User: A tryptophan near the end of the target's chain marks a largely helical site on a DUF6514 family protein from Oscillospiraceae. What does a nanobody need to bind there?

Target: MRKWLVGEARCRASQARYYLLEEGPEEDGPSYGVQIELEGEEAAVRDLSPSRERVEDLAEALVRGAVTPVSLRDIVDDWLLG

Starting nanobody: QVQLQESGGGLVQPGGSLRLSCAASGFSSRDLFMYWVRQAPEKGLEWVSTILRRSGKTYYKESVKGRFTVSRDNAKNTLYLQMNSLKPEDAAQYYCATGGNPFEDPEPIYRGQGTQVTVSS

Modelled complex:
């Protein structure tokens, strides 16, 4: 699994870091996810889409909204409905 | 170049209702949240309500749950806040906002000039 820093956002007195996660190529094909790190907390959602561009757009939206680890699942669920 | 303009504020009696509107433009697909914050005299900004742009899922400050309803009309690029059963503690300048995370920091990256809500006996 490879991990690419997409951006950072200020969250209170700290910085959240936002990553694109890449898995593959494997027999299942390439797959992308997102990860947030904030002050020792982290959350990730893997295998969101085979489209790097779509998941990278999500990761950049996470940066713009300064999304926290605890909120990640709700935001991903929202993104999947669209 | 996000642009936001609030309207619909005014004077109401306790228990009354108002509907605030926010004309919005310049959003990108990466603007996840639209939200309302408010500021009473000599107080800091206070988060009120948020709506997610894709699903329309809504979130409310506990003290306004059941009384306020946030909604949007994507065709008109307009955000609304329906305020019912207004109380004196709801009196404030209300701002429509986006950018940043309102759950962590109520100070928005983008907001309009605000609209005043006054509740008097």
């Amino acid at each position: 699994m490879r991990k690419w820093l997409v951006g950072e956002a200020r969250c209170r007195a700290s910085q959240a870091r936002y990553y694109l996660l890449e898995e593959g190529p494997e027999e299942d094909g390439p797959s992308y996810g997102v990860q947030i790190e904030l002050e020792g907390e982290e959350a990730a959602v893997r295998d969101l889409s085979p489209s790097r561009e779509r998941v990278e757009d999500l990761a950049e939206a996470l940066v713009r909204g300064a999304v926290t680890p605890v909120s990640l699942r709700d935001i991903v669920d929202d993104w999947l409905l669209g | 170049q996000v642009q936001l303009q609030e309207s619909g504020g005014g004077l109401v009696q306790p228990g009354g209702s108002l509907r605030l509107s926010c004309a919005a433009s310049g959003f990108s697909s990466r603007d996840l949240f639209m939200y309302w914050v408010r500021q009473a005299p000599e107080k800091g900004l206070e988060w009120v309500s948020t709506i997610l742009r894709r699903s329309g899922k809504t979130y409310y400050k506990e003290s306004v749950k059941g009384r306020f309803t946030v909604s949007r009309d994507n065709a008109k690029n307009t955000l609304y806040l329906q305020m019912n059963s207004l109380k004196p503690e709801d009196a404030a300048q209300y701002y429509c906002a986006t950018g940043g995370n309102p759950f962590e920091d109520p100070e928005p990256i983008y907001r309009g000039q605000g609209t005043q809500v006054t509740v008097s006996s």

Advisor: Every complex here is modelled, so structures and outcomes alike are predictions, not measurements. Each round edits the incumbent, the best design so far. In each contact, the binder's residue comes first and its target partners follow. Numbering is sequential along each chain.

User: In CDR1, D31 salt-bridges target R64, L32 touches A61, L62 and I75, and F33 meets G65 and I75. Could you tell me whether D31F, L32M and F33I improve affinity?

Advisor: No, predicted affinity drops. No reliable pose emerges. Losing the charge pair may matter, but the edits can't be separated.

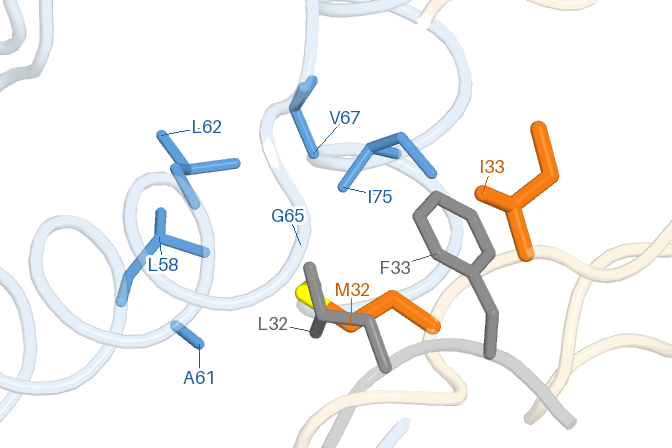
L32M and F33I near target A61, L62 and I75, with old side chains gray, new ones orange and target residues blue. Here and below, any dashes link polar atoms that lie close in one sampled model; the discussion ignores those that don't recur across predictions.

User: F33 rests on G65 and I75, and Y110 on R64. Would binding be better or worse after F33P and Y110W?

Advisor: Better, as modelled, making this the incumbent. P33 keeps I75, while W110 covers R64 and G65, perhaps helped by its larger ring. The pose shifts, and binder R30 loses its salt bridges.

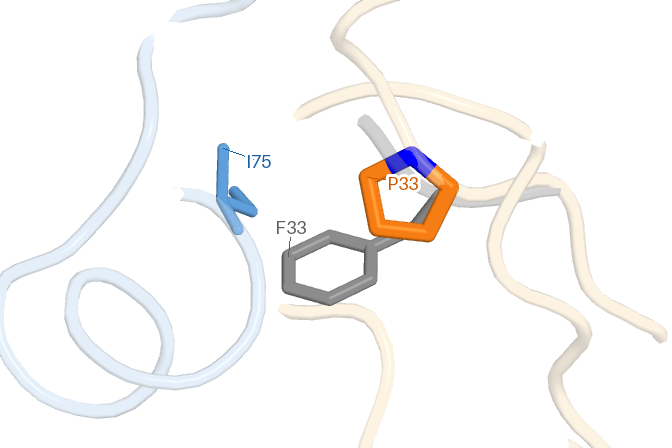
F33P beside target I75, with the old binder laid onto the new pose.

User: In CDR2, R54 lies against D78, W79 and G82, hydrogen-bonding to W79's backbone. Does R54V make the association less stable?

Advisor: Yes, it is predicted to be less stable. The pose is uncertain, but valine is probably too short to replace arginine.

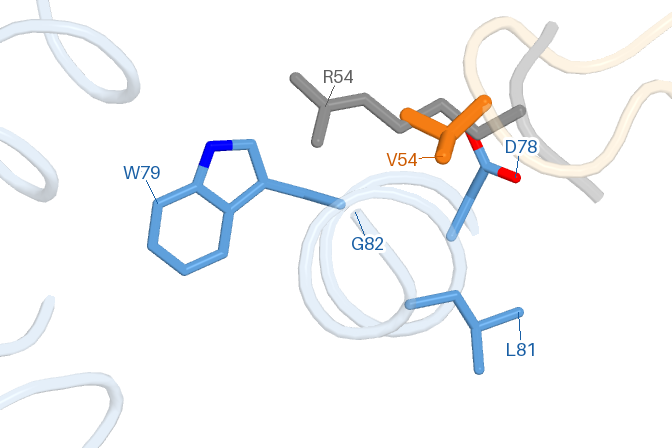
R54V near target D78, W79 and G82.

User: In CDR3, N101 grazes T68 and V70, E104 has no lasting partner, and E107 salt-bridges R12. Do N101G, E104D and E107F raise, lower or preserve binding?

Advisor: They raise predicted binding and carry forward. G101 skims T68 and S71, D104 stays free, and F107 settles against C11, R12 and T68. Binder D105 now pairs with R12, so the loop may gain packing while keeping a salt bridge.

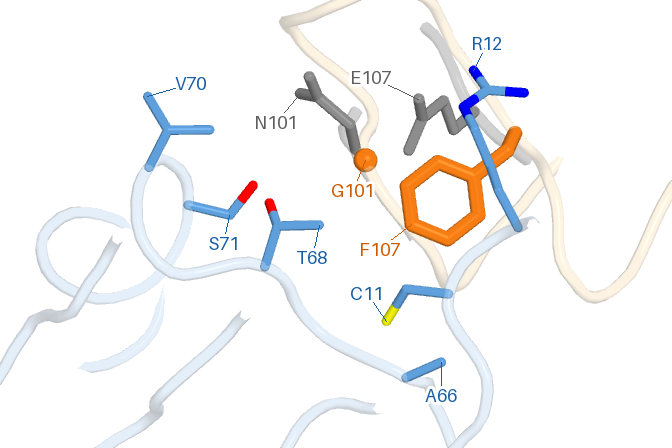
E107F and N101G near target C11, R12, T68 and S71.

User: R54 still holds D78, W79 and G82. Is R54V bad news for this incumbent?

Advisor: Yes, computed binding suffers. V54 keeps D78 and touches L81, but loses W79 and G82. Arginine's reach and hydrogen bonding seem to suit this helix end.

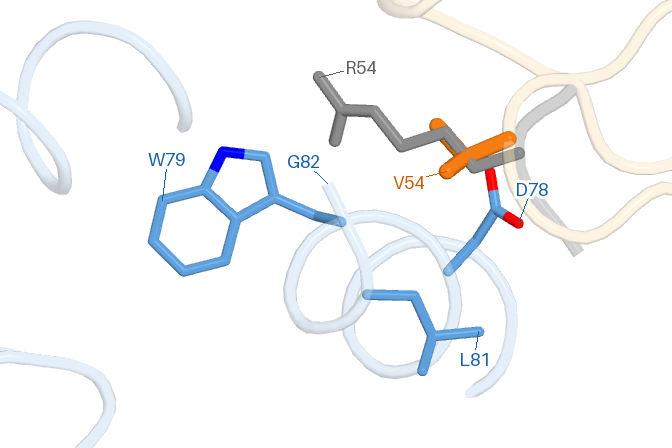
R54V beside target D78, W79, L81 and G82.

User: L52 leans on D74 and D78, while D104 is unengaged. Tell me plainly whether L52I with D104S helps or harms.

Advisor: It harms predicted binding greatly, leaving no dependable pose. Isoleucine's branching near the backbone may fit poorly, though D104S could contribute.

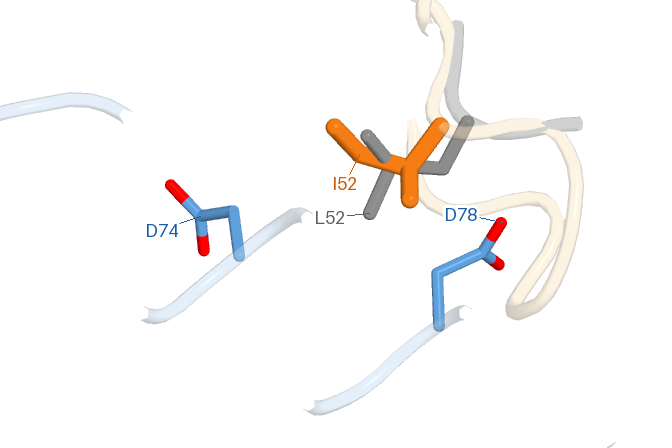
L52I near target D74 and D78, laid onto the earlier pose.

User: L52 and R54 both touch D78, and D104 has no regular partner. Do L52S, R54M and D104Q improve affinity?

Advisor: No, predicted affinity drops sharply. The model can't place the binder reliably, possibly because two CDR2 contacts are disturbed together.

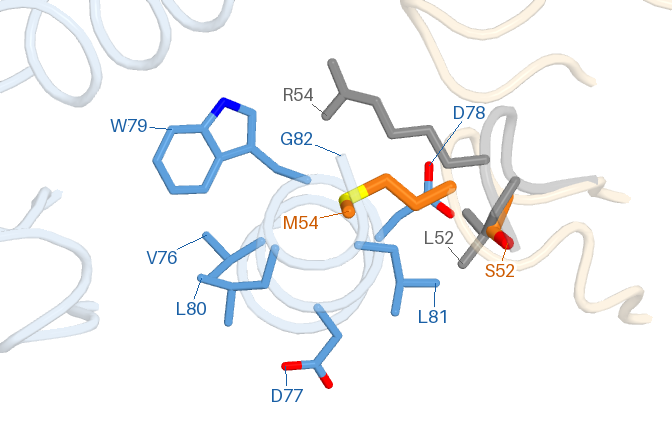
R54M and L52S near target D78, W79 and G82, laid onto the earlier pose.

User: G101 brushes T68 and S71, and W110 covers R64 and G65. Is binding better or worse after G101P and W110Y?

Advisor: Far worse, the prediction says, with no trustworthy pose. Earlier designs accommodate Y110, so I suspect proline constrains the loop.

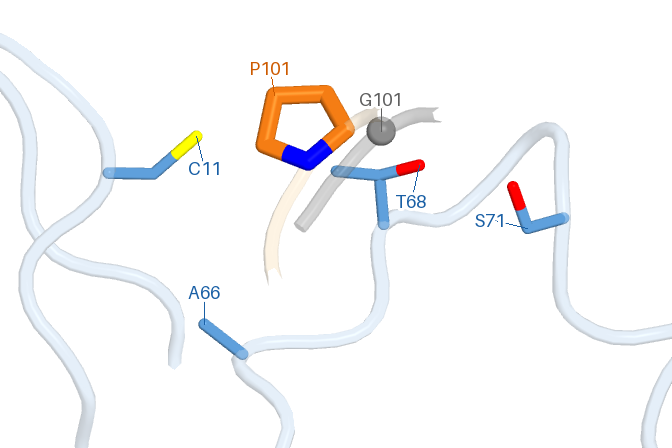
G101P near target A66, T68 and S71.

User: S55 hydrogen-bonds to D78 through backbone and side chain, while D104 remains free. Do S55K and D104E destabilize the association?

Advisor: Yes, modelled stability falls steeply, and the pose is unresolved. Despite its attractive charge, lysine may not replace a compact hydroxyl, though neither edit is tested alone.

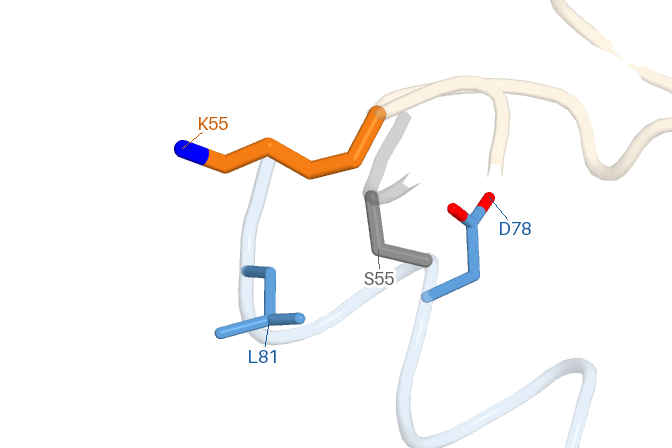
S55K near target D78 and L81.

User: R53 bonds to D78 through its own backbone. Does R53K raise, lower or preserve binding?

Advisor: It lowers predicted binding substantially. K53 keeps that bond and the charge, while binder L52 slips off D74. These contacts hardly explain so large a loss.

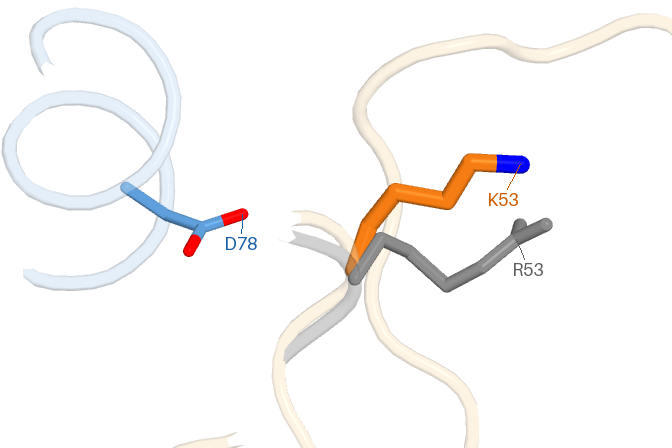
R53K beside target D78.

User: P33 sits against I75. Frankly, is P33F bad news?

Advisor: No, good news: predicted binding rises, giving a new incumbent. F33 reaches V67 and I75, likely filling this hydrophobic patch better, and binder R30 regains salt bridges to D57 and E60. This suggests Y110W drove the earlier gain.

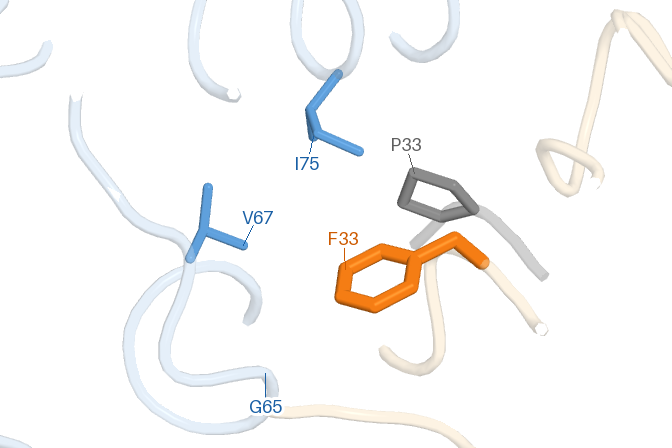
P33F near target G65, V67 and I75.

User: D31 pairs with R64, and L52 touches D78. Do D31E and L52R help or harm?

Advisor: They harm modelled binding severely, and no credible pose appears. Arginine may be too long here despite the nearby acids, or glutamate may misplace the salt bridge.

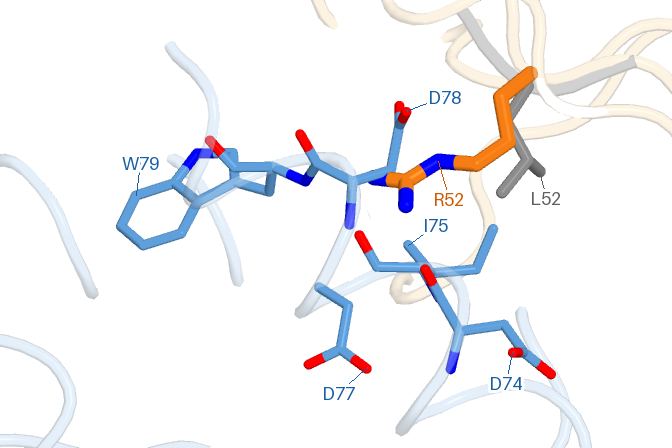
L52R near target D74, I75 and D78, laid onto the earlier pose.

User: R30 pairs with D57 and E60, L52 meets D78, and F103 contacts S71 and D74. Do R30P, L52Y and F103K improve affinity?

Advisor: No, expected affinity drops a long way. Y52 spreads over D74, I75 and D78, and K103 salt-bridges D74, but P30 holds nothing steadily. Losing R30's charge pairs may outweigh the additions.

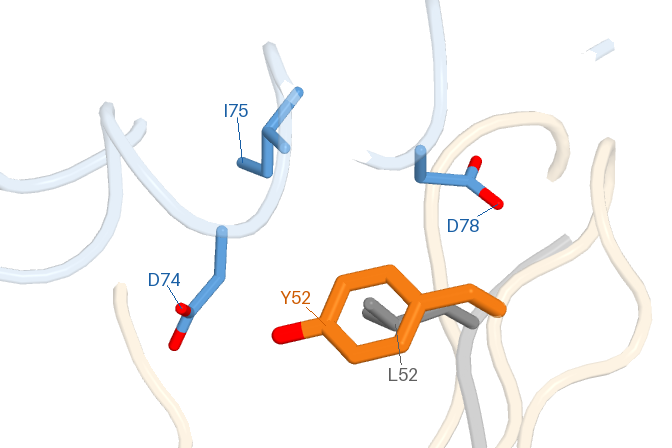
L52Y near target D74, I75 and D78.

User: G100 bonds to G65, backbone to backbone. Would binding be better or worse after G100N?

Advisor: Much worse, by prediction. N100 keeps the bond, but binder D105 loses its backbone bond to R12. The loop may need glycine's small size or flexibility.

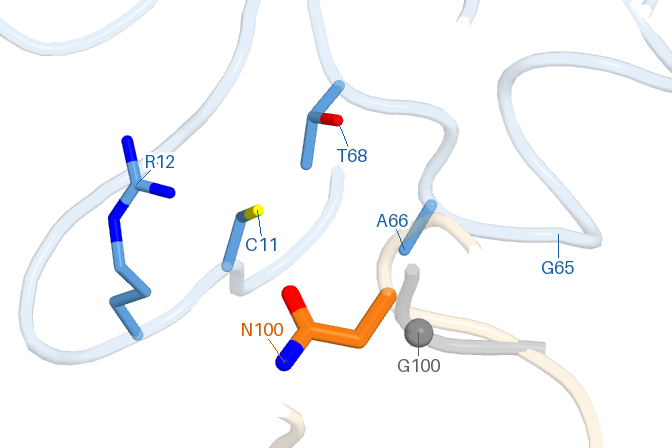
G100N near target R12, G65 and A66.

User: F103 touches S71 and D74, and D105 holds R12 by salt bridge and backbone bond. Do F103L and D105E make the association less stable?

Advisor: No, it is predicted to be more stable, and both edits stay. L103 keeps both partners and adds a backbone bond to S71, while E105 retains only its backbone bond. Leucine may let the loop sit closer, but its effect isn't isolated.

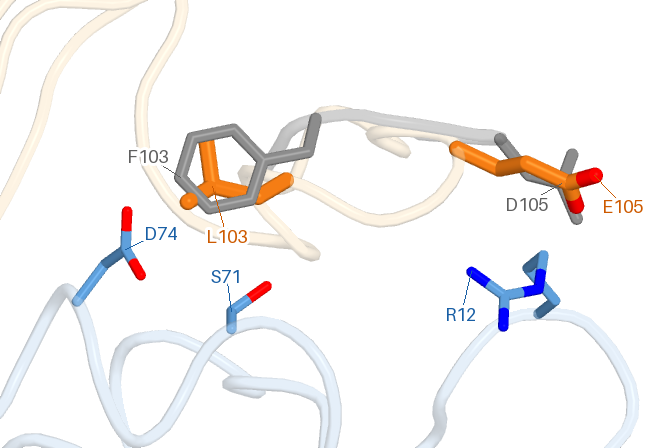
F103L and D105E near target R12, S71 and D74.

User: K57 just reaches D74, and P102 rests on I75. Do K57T and P102F raise, lower or preserve binding?

Advisor: They lower computed binding. T57 disengages, F102 touches S71 and I75, and binder F33 loses V67. The new ring might crowd F33, or the lost charge might matter.

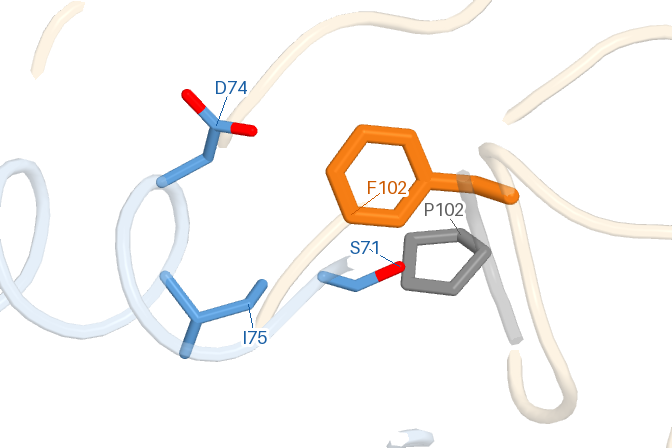
P102F near target S71, D74 and I75.

User: D31 salt-bridges R64, and F107 lies across C11, R12 and A66. Are D31N and F107E bad news?

Advisor: Yes, predicted binding suffers heavily. N31 only grazes R64, and E107 trades packing for a salt bridge to R12. Either loss could be responsible.

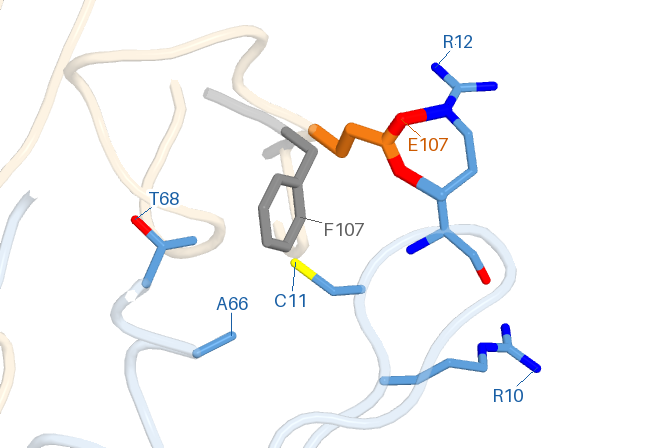
F107E near target C11, R12 and A66.

User: E105's backbone bonds to R12. Plainly, does E105Y help or harm?

Advisor: It harms predicted binding badly. Y105 leans on R12 but loses the hydrogen bond. An acid probably suits this positive neighbor better.

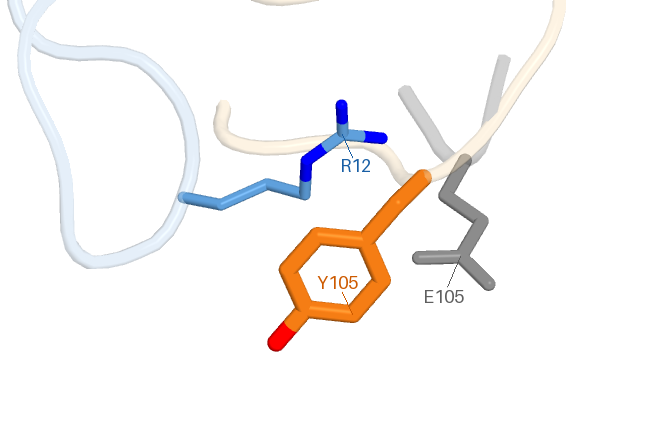
E105Y beside target R12.

User: Which design comes out best?

Advisor: The incumbent carrying N101G, F103L, E104D, D105E, E107F and Y110W, which is predicted to bind far better than the start.

Its sequence: QVQLQESGGGLVQPGGSLRLSCAASGFSSRDLFMYWVRQAPEKGLEWVSTILRRSGKTYYKESVKGRFTVSRDNAKNTLYLQMNSLKPEDAAQYYCATGGGPLDEPFPIWRGQGTQVTVSS

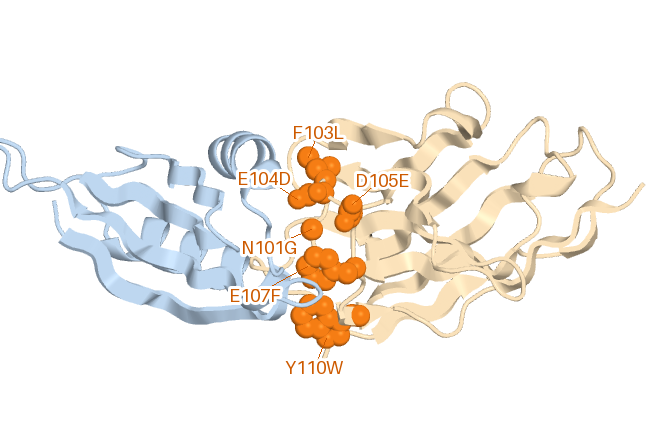
The final complex, with the target pale blue, the binder pale orange and side chains that differ from the start as orange spheres.

User: What does this target want from a binder?

Advisor: In CDR1, the predictions favor complementary charges, R30 against target D57 and E60 and D31 against R64, with aromatic F33 on V67 and I75. In CDR2, they favor L52, R53 and small, polar S55 around target D78, with long R54 reaching W79.

In CDR3, they favor glycines at 100 and 101 for close backbone bonding, P102 on I75, and L103 beside S71. Acidic D104 and E105 sit by target R12, which D104 salt-bridges in the final model. Aromatic F107 covers C11, R12 and A66, and W110 rests on R64.

They disfavor replacing those glycines, shortening R54 or putting a ring at 105. Every design replacing L52 also fares poorly, though always alongside other edits, and even the conservative R53K carries a large predicted cost.